# Design review: a minibinder for a Marinimicrobia cohesin domain

The starting design was a 64-residue minibinder that could not be placed reliably anywhere on its target, a cohesin domain-containing protein from a Marinimicrobia bacterium. All structures and binding effects described here were predicted by computation, and none was measured.

Target sequence, possibly one domain of the protein: MKMIRYVPLFLIILFSCSEDLPEDVNNNPLDPNQATENNFSTPALVFYPHEISPLPGSDFTVQVFAMEVDSNAGAHMQIQYDHAKMHVVGFAQGAFYSDASDMLFYFEDDSAAGVIDIYTGYLGVDSSYVSGTGELASITFNARVDWDTVISFTENCRLAGPQNEDIEILGFGECAVYAQ

Starting design: GEKLVTRTIKITYLDKNGEEQEVILVIERIMPLDLPYKGDKVGVTISGRPVLDVEKVVSVEELN

Backbone model:
Amino acid sequence: MKMIRYVPLFLIILFSCSEDLPEDVNNNPLDPNQATENNFSTPALVFYPHEISPLPGSDFTVQVFAMEVDSNAGAHMQIQYDHAKMHVVGFAQGAFYSDASDMLFYFEDDSAAGVIDIYTGYLGVDSSYVSGTGELASITFNARVDWDTVISFTENCRLAGPQNEDIEILGFGECAVYAQ
Amino acid sequence: GEKLVTRTIKITYLDKNGEEQEVILVIERIMPLDLPYKGDKVGVTISGRPVLDVEKVVSVEELN
């Protein structure tokens, strides 16, 4: 009697996006073992770095990460900033969905309200998804004056799976900005 | 789960010279795109290629 074993082929290579995660010697918000110090649960949306000290008048870049997400195919990030203290210079697509043959990266900046909307994810009819931690986007701001403020997510953020099902977001990081 | 939908979107925008221009995008996607847009700066990249990067959107209209 021959025993037939099926070895399920998991696309473990889905974690290849996480191979390029930033390494930081200080309180790294992308390290789940440090989540207790950051007081949030995963899956989460976080900024990297979680704090930054730009010179007034200079450009600075903040990365947006999905953290410990399961079976994710799309994201909507709504991000709030103080438009009196900084303005958006530009956006760049992150690598989280980079294994896709077809993907969307859409951004919108409402500078009068200080609100950013980013939509990104797989396009097409397949059931592609990614799991793990990875960069969804980066945002470059220009610091206007010397001040302290915070860049944050709103409650309108959404993560979706490959069937457009909701993925509950259990944590939101912030980016503290000390422009001095 | 919701079926993946194809959307045809007309975006009217101001170019760098302040003139109205139109682009028509056909997007297959998993996640709904909220309309209308209200932002100053809007950009769209499909499969790593920028297809729109403008400072002012005038209107966004879904076509059937």
């Amino acid at each position: 009697m021959k025993m037939i074993r099926y070895v399920p082929l998991f696309l473990i290579i889905l974690f290849s996006c996480s191979e390029d995660l930033p390494e930081d010697v200080n309180n790294n918000p992308l390290d789940p073992n440090q989540a207790t110090e950051n007081n949030f649960s995963t899956p989460a949306l976080v900024f990297y770095p979680h704090e930054i000290s730009p010179l007034p008048g200079s450009d600075f870049t903040v990365q947006v990460f999905a953290m410990e997400v399961d079976s994710n195919a799309g994201a909507h990030m709504q991000i709030q900033y103080d438009h009196a203290k900084m303005h958006v210079v530009g956006f760049a697509q992150g690598a989280f969905y980079s294994d896709a043959s077809d993907m969307l990266f859409y951004f919108e900046d409402d500078s009068a309200a200080g609100v950013i909307d980013i939509y990104t994810g797989y396009l097409g009819v397949d059931s592609s998804y990614v799991s793990g931690t990875g960069e969804l986007a980066s945002i470059t701001f220009n610091a206007r004056v010397d001040w302290d403020t915070v860049i944050s997510f709103t409650e309108n953020c959404r993560l979706a799976g490959p069937q457009n099902e909701d993925i509950e977001i259990l944590g939101f990081g912030e980016c503290a900005v000390y422009a001095q | 789960g919701e079926k993946l939908v194809t959307r045809t979107i007309k975006i009217t925008y101001l170019d760098k010279n302040g003139e109205e221009q139109e682009v028509i995008l056909v997007i297959e996607r998993i996640m709904p795109l909220d309309l209308p847009y209200k932002g100053d700066k809007v950009g769209v990249t499909i499969s790593g290629r920028p297809v729109l990067d403008v400072e002012k959107v005038v209107s966004v209209e879904e076509l059937n």

Each mutant was made from, and compared with, the best design so far, called the parent sequence. Changes always refer to the binder, and were carried forward only where stated.

## The binder's second strand and the following loop

Under Glu28→Asp, the interface was predicted to become neither stronger nor weaker. The shorter acid hydrogen-bonded to the backbone of target Gly124, but the starting design offered no dependable contacts for comparison. Glu28 stayed.

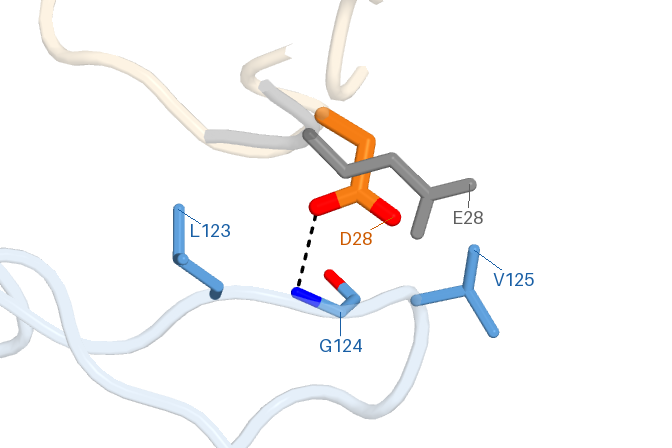
Glu28→Asp near target Leu123, Gly124 and Val125, with the old side chain gray, the new one orange and target residues blue. The close-ups each come from a single predicted structure, whose polar contacts are dashed; the text goes by what most predictions agree on, which may be fewer bonds.

With Leu33→Lys/Lys38→Arg in place, the modelled binder engaged the target worse than the parent sequence did. One loop change added a positive charge and the other preserved one. Neither design settled into a reliable position, so contacts could not explain the decline.

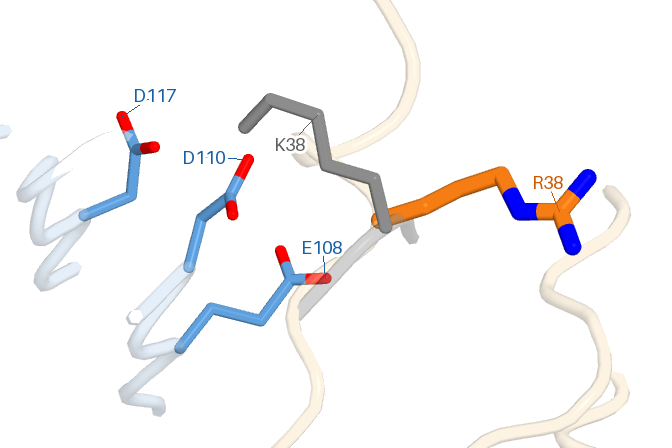
Lys38→Arg beside target Glu108, Asp110 and Asp117.

The Ile30→Val mutant, modelled with the target, seemed no different as a binder. Trimming a methyl group from this second-strand residue left the placement as uncertain as before.

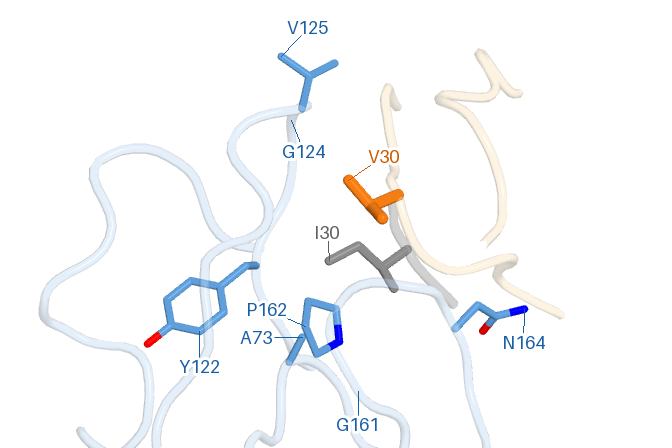
Ile30→Val with target residues including Tyr122, Gly124, Val125 and Pro162.

## The third strand and its neighbours

The modelled complex suggested that Ser47→Thr tightened binding greatly. The binder now had a defined position, with Thr47, in its third strand, hydrogen-bonded backbone to backbone with target Met103. Since serine could also make that bond, the benefit may have come from threonine's branched side chain favoring a strand conformation. This mutant became the parent sequence.

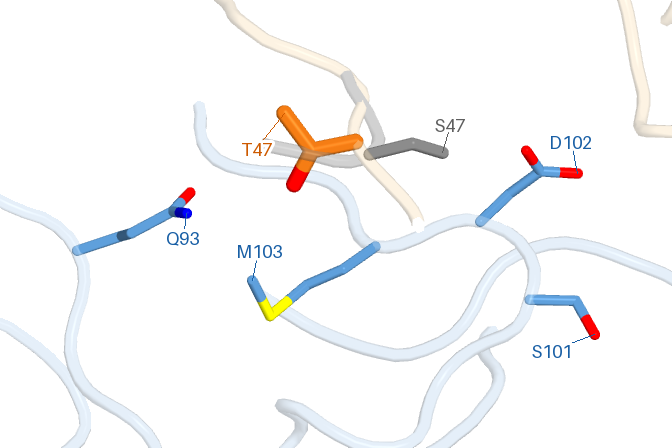
Ser47→Thr beside target Gln93, Ser101, Asp102 and Met103.

The binder with Val23→Ala/Val26→Leu/Lys41→Met was predicted to underperform the parent sequence by a wide margin. Val23 had rested against target Leu123, and the backbone of Val26 had bonded to target Tyr119. Lys41 had touched target Val88, bonded to its backbone and paired with the backbone of target Asp109. With both strands altered, the binder lost its defined position, and no single change could be blamed.

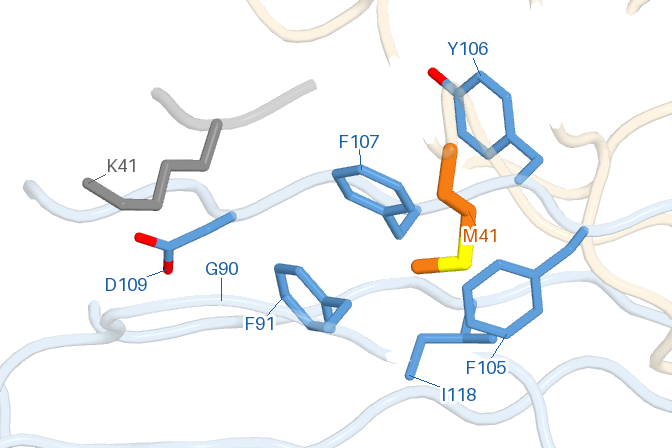
Lys41→Met, laid onto the earlier design's pose, near target Phe91, Phe107 and Asp109.

The predicted effect of Gly39→Pro on binding was favorable. In the loop before the third strand, glycine had only grazed target Asp109, whereas the proline ring lay against target Glu108. Proline probably added contact surface and stiffened the approach to the strand. Although binder Lys16 lost a backbone hydrogen bond to target Asp102, the change was carried forward.

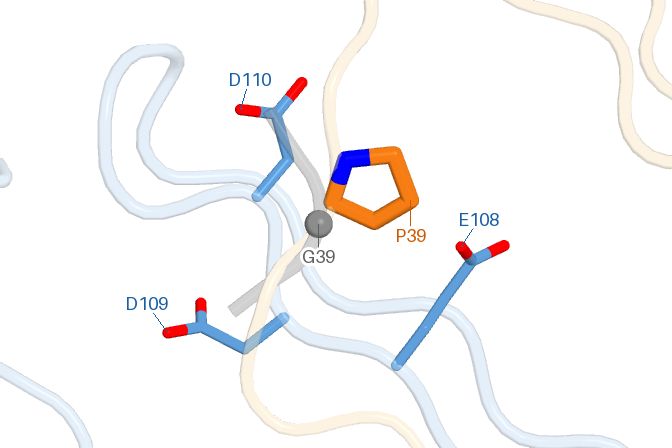
Gly39→Pro beside target Glu108, Asp109 and Asp110.

Under Leu25→Ile, the computed interface was about as strong as before. Both side chains sat against target Tyr106 and Tyr119, suggesting that this aromatic patch accepted either hydrophobic shape. Binder Lys16 regained its bond to target Asp102 without evident benefit, and Leu25 stayed.

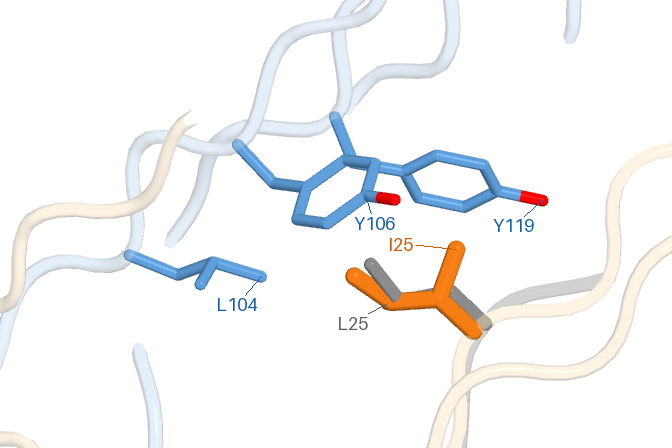
Leu25→Ile among target Leu104, Tyr106 and Tyr119.

With Lys41→Arg/Thr47→Ser/Leu52→Val in place, the target was predicted to be engaged about as well as by the parent sequence. Arg41 kept the backbone pairing with target Asp109, but traded lysine's contacts at target Val88 for a bond to the Val89 backbone and contact with Phe107. Ser47 kept the pairing with target Met103 and bonded to target Gln93, while position 52 made no lasting contact. Threonine was thus dispensable in this background, perhaps because Pro39 or the accompanying changes compensated. The parent sequence stood.

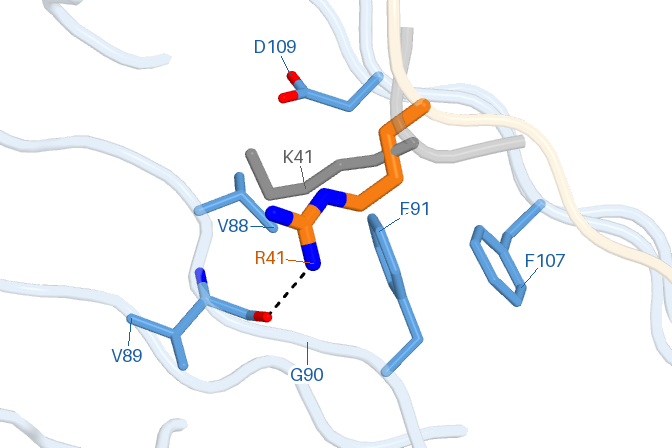
Lys41→Arg near target Val88, Val89, Phe107 and Asp109.

## Polar and nonpolar contacts along the strands

The Glu28→Leu mutant appeared, in its modelled complex, to be a much weaker binder. The backbone of Glu28 had bonded to target Gln78 and Asn156, whereas leucine merely brushed target Leu123. Binder Ile27 also left target Asp117, and binder Leu35 left target Ala113. A hydrophobic side chain here may have favored a different seating of the strand, although the lost backbone bonds did not themselves require an acid.

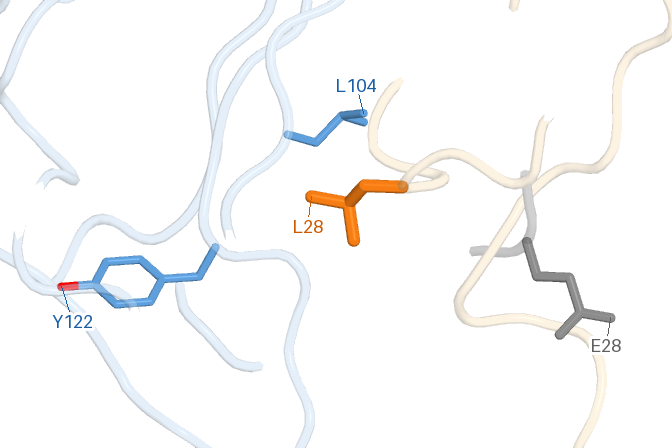
Glu28→Leu near target Leu104 and Tyr122, with the old binder laid onto the new pose.

Modelling suggested that Tyr13→His/Met31→Tyr/Thr47→Met loosened binding sharply. His13 gave up the tyrosine's contact with target Leu123, position 31 exchanged a glancing contact with target Asp110 for one with Ala113, and Met47 still paired with target Met103. The binder shifted, parting its Ile27 from target Glu108 and its Arg29 from target Asp110. The smaller, more polar ring at position 13 was a plausible contributor, but was not tested alone.

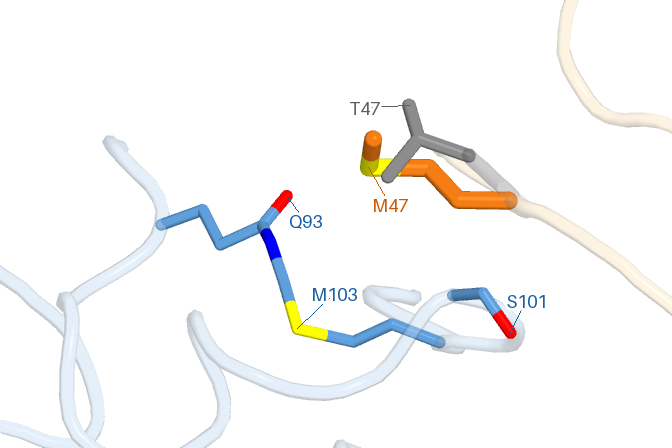
Thr47→Met beside target Gln93, Ser101 and Met103.

The binder with Lys16→Ala/Asp40→Asn was predicted to outbind the parent sequence. Asp40 had paired with the backbone of target Asp109 and bonded to target Ser111, but had held its negative charge close to that of Asp109. Neutral asparagine kept those bonds and added one to the Ser111 backbone, presumably while relieving the repulsion. Ala16 made a backbone bond to target Asp102, which lysine had only skimmed. Elsewhere, binder Leu25 reached target Leu104, and binder Lys56 bonded to the backbone of target Ser101. Both changes were carried forward, their shares of the gain unresolved.

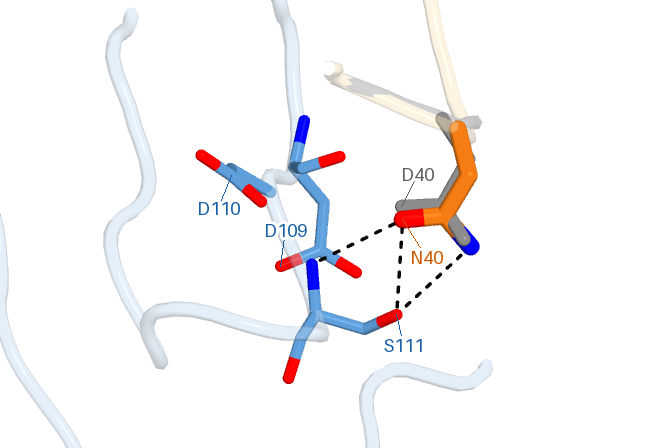
Asp40→Asn beside target Asp109, Asp110 and Ser111.

## Around the target's Asp102 and Asp110 loops

For Gly48→Asn, the computed effect on binding was unfavorable. Glycine, just past the third strand, had lightly touched target Ala100 and Ser101. Asparagine pressed against target Asp102 and binder Arg49 reached target Asp99, while binder Tyr13 and Lys56 lost their contacts with Asp102 and Ser101 respectively. This turn may have needed glycine's small size or backbone freedom, and Gly48 stayed.

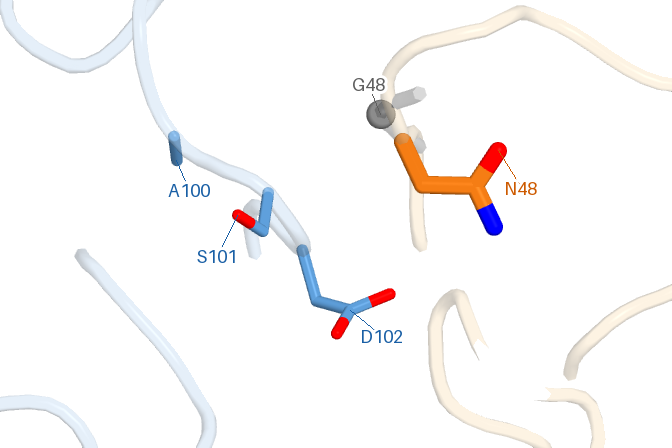
Gly48→Asn beside target Ala100, Ser101 and Asp102.

Under Lys38→Thr/Gly48→Asn/Val51→Ile, the predicted interface became far weaker. Asn48 only skimmed the target's Ala100 to Asp102 stretch, and the same Tyr13 and Lys56 contacts disappeared. Thr38 brushed target Asp109 through Ala112, where lysine had brushed Asp110, and position 51 stayed off the interface. Losing a positive charge beside this acidic loop may have compounded the cost of Asn48, although an indirect effect of Ile51 remained possible.

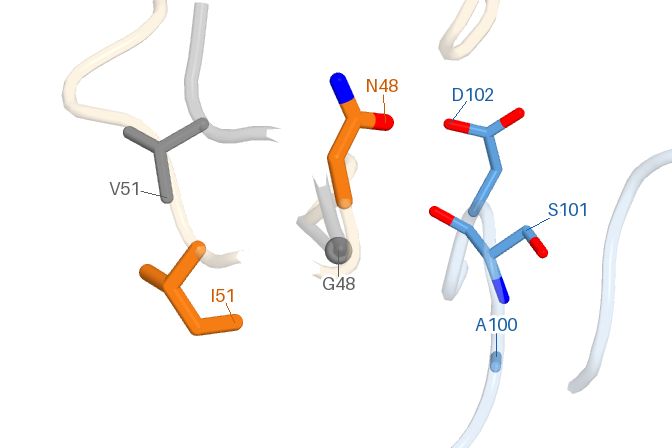
Gly48→Asn and Val51→Ile, with target Ala100, Ser101 and Asp102.

With Leu14→Arg/Ala16→Met/Arg29→Met in place, the target was engaged less well in the model than by the parent sequence. Arg29 had formed a salt bridge with target Asp110 and lain against target Val115, while Met29 instead met target Leu104. Positions 14 and 16 both lost touch with target Asp102. Binder Tyr37 and Lys38 gained contacts at target Asp110, but Leu25, Ile27 and Leu35 each lost one elsewhere. The missing salt bridge was a likely, though unisolated, cause of this rearrangement.

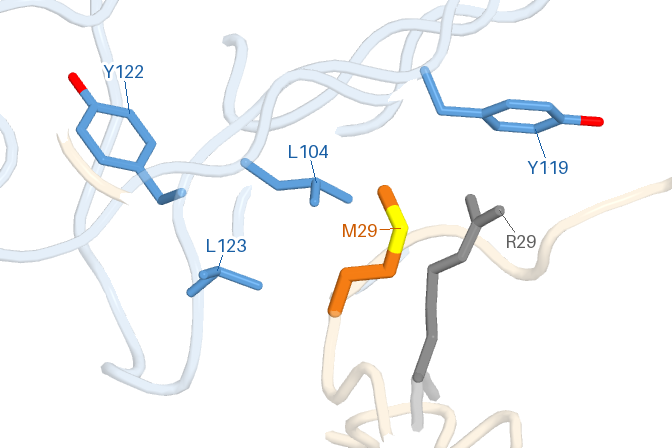
Arg29→Met near target Leu104, Tyr119, Tyr122 and Leu123, with the old binder laid onto the new pose.

Modelled in complex, the Ser59→Glu mutant seemed to bind much as the parent sequence did. Neither residue at this fourth-strand position made lasting contact with the target, which probably explained why the charge was tolerated. Binder Ala16 and Leu35 gained contacts with target Ser101 and Ala112 respectively, and the Lys56 bond was lost. Ser59 stayed.

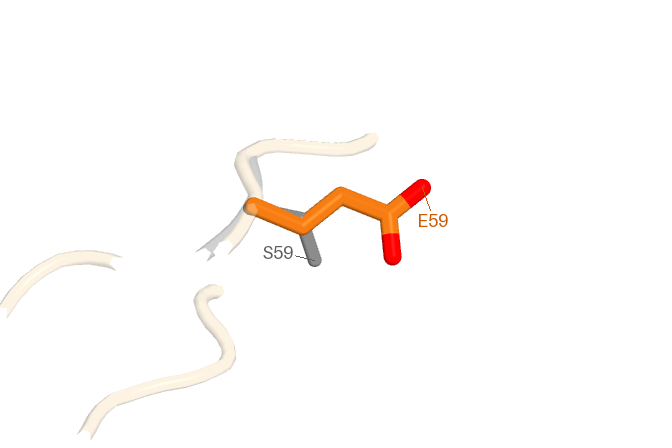
Ser59→Glu, with no target residue close enough to be drawn.

## The face around target Tyr106 and Glu108

The modelled complex indicated that Glu28→Val/Tyr37→Phe/Val44→Ala loosened binding greatly. Val28 preserved the backbone bonds to target Gln78 and Asn156. Phe37, lacking a hydroxyl, lost the hydrogen bond to target Glu108 and lay against Asp110. Ala44 only grazed target Phe105 and Tyr106, where valine had sat firmly against Tyr106. New contacts from binder Ile11 and Arg49 accompanied losses at Tyr13, Ala16 and Lys56. Any of the changes could have contributed, including the renewed loss of the acid at position 28.

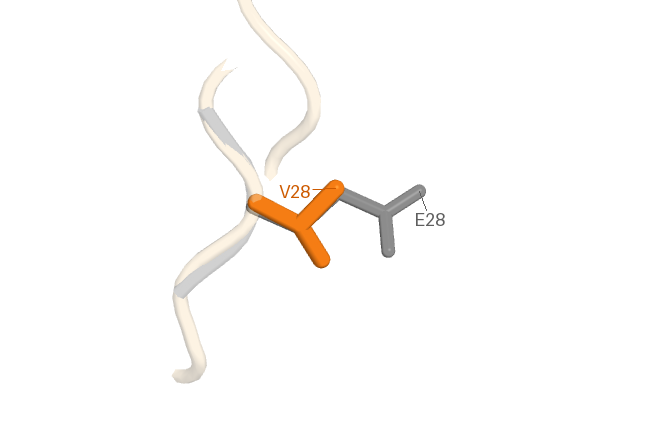
Glu28→Val, with no target residue near enough to be shown.

The binder with Arg7→His/Lys38→Arg/Leu52→Val was expected from its model to outbind the parent sequence. His7 replaced a salt bridge to target Glu108 with a hydrogen bond, Arg38 stayed at the fringe of target Asp110, and Val52 remained off the interface. Binder Arg49 gained a salt bridge with target Asp102, which may have helped, though no one change could be credited. Binder Tyr13 and Ala16 left Asp102 and Lys56 left target Ser101, so losing those contacts probably had not alone caused the earlier declines. All three changes were carried forward.

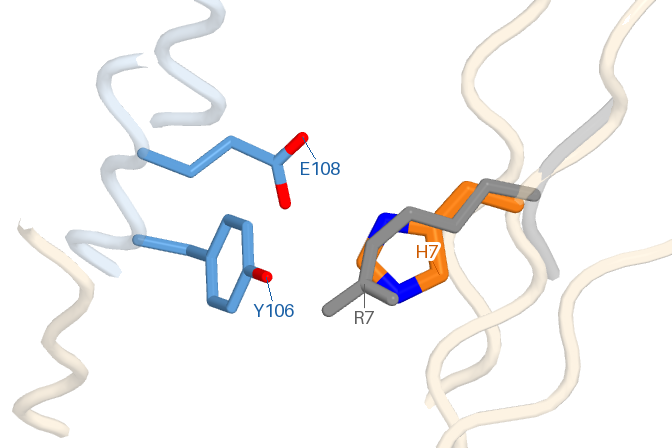
Arg7→His beside target Tyr106 and Glu108.

The predicted effect of Val42→Tyr/Ile46→Leu on binding was unfavorable. Position 42 still touched target Tyr106 and Glu108, and position 46 still touched target Leu104 and Leu123, but binder Lys41 drew away from target Val88 and Val89. The contacts explained little more. A bulkier ring, or the loss of two β-branched residues, may have disturbed the third strand, and the pair was dropped.

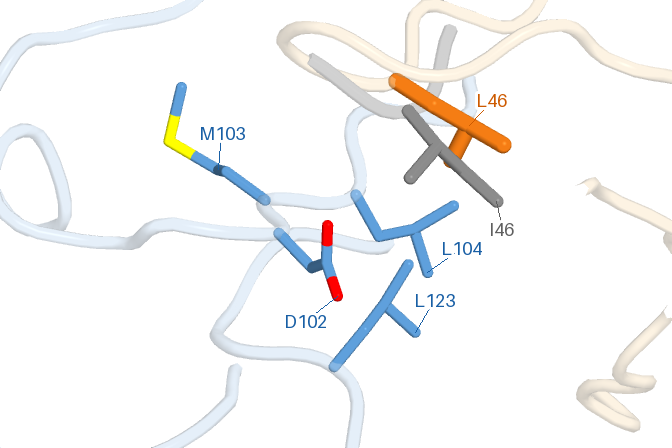
Ile46→Leu near target Asp102, Met103, Leu104 and Leu123.

## The resulting interface

The best design overall carried Arg7→His/Lys16→Ala/Lys38→Arg/Gly39→Pro/Asp40→Asn/Ser47→Thr/Leu52→Val. It was predicted to bind far better than the starting design, through a confidently modelled interface.

Final design: GEKLVTHTIKITYLDANGEEQEVILVIERIMPLDLPYRPNKVGVTITGRPVVDVEKVVSVEELN

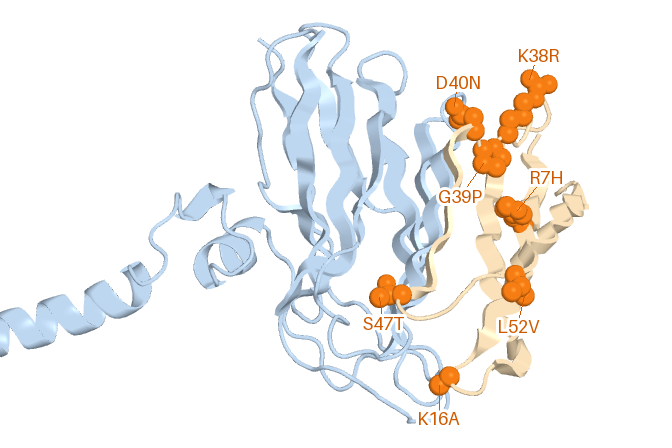
The whole final complex, with the target pale blue, the binder pale orange and side chains that differ from the start as orange spheres.

The predictions favored a binder that extended the target's sheet. Binder Asn40 and Lys41 paired with target Asp109, Gly43 with Phe107, Thr45 with Phe105 and Thr47 with Met103, all backbone to backbone. Alongside them, binder Ile9, Tyr13, Val23, Leu25, Val42, Val44 and Ile46 covered the patch formed by target Leu104, Tyr106, Tyr119 and Leu123. Medium-sized hydrophobic side chains suited most of this patch, with leucine or isoleucine equally acceptable at position 25.

Around the acidic rim, the models favored positive or neutral polar partners: binder Arg29 for target Asp110, Arg49 for Asp102, His7 and Tyr37 for Glu108, and Asn40 near Asp109 and Ser111. They also favored proline at binder position 39, glycine at 48, glutamate at 28, lysine or arginine at 41 and a small hydroxyl-bearing residue, preferably threonine, at 47.

The clearest changes to avoid were leucine at position 28 and asparagine at 48, each predicted to weaken binding on its own. Evidence from combined changes also argued against placing an acid beside target Asp109, removing the charge of binder Arg29, and shrinking or enlarging the side chains over the hydrophobic patch.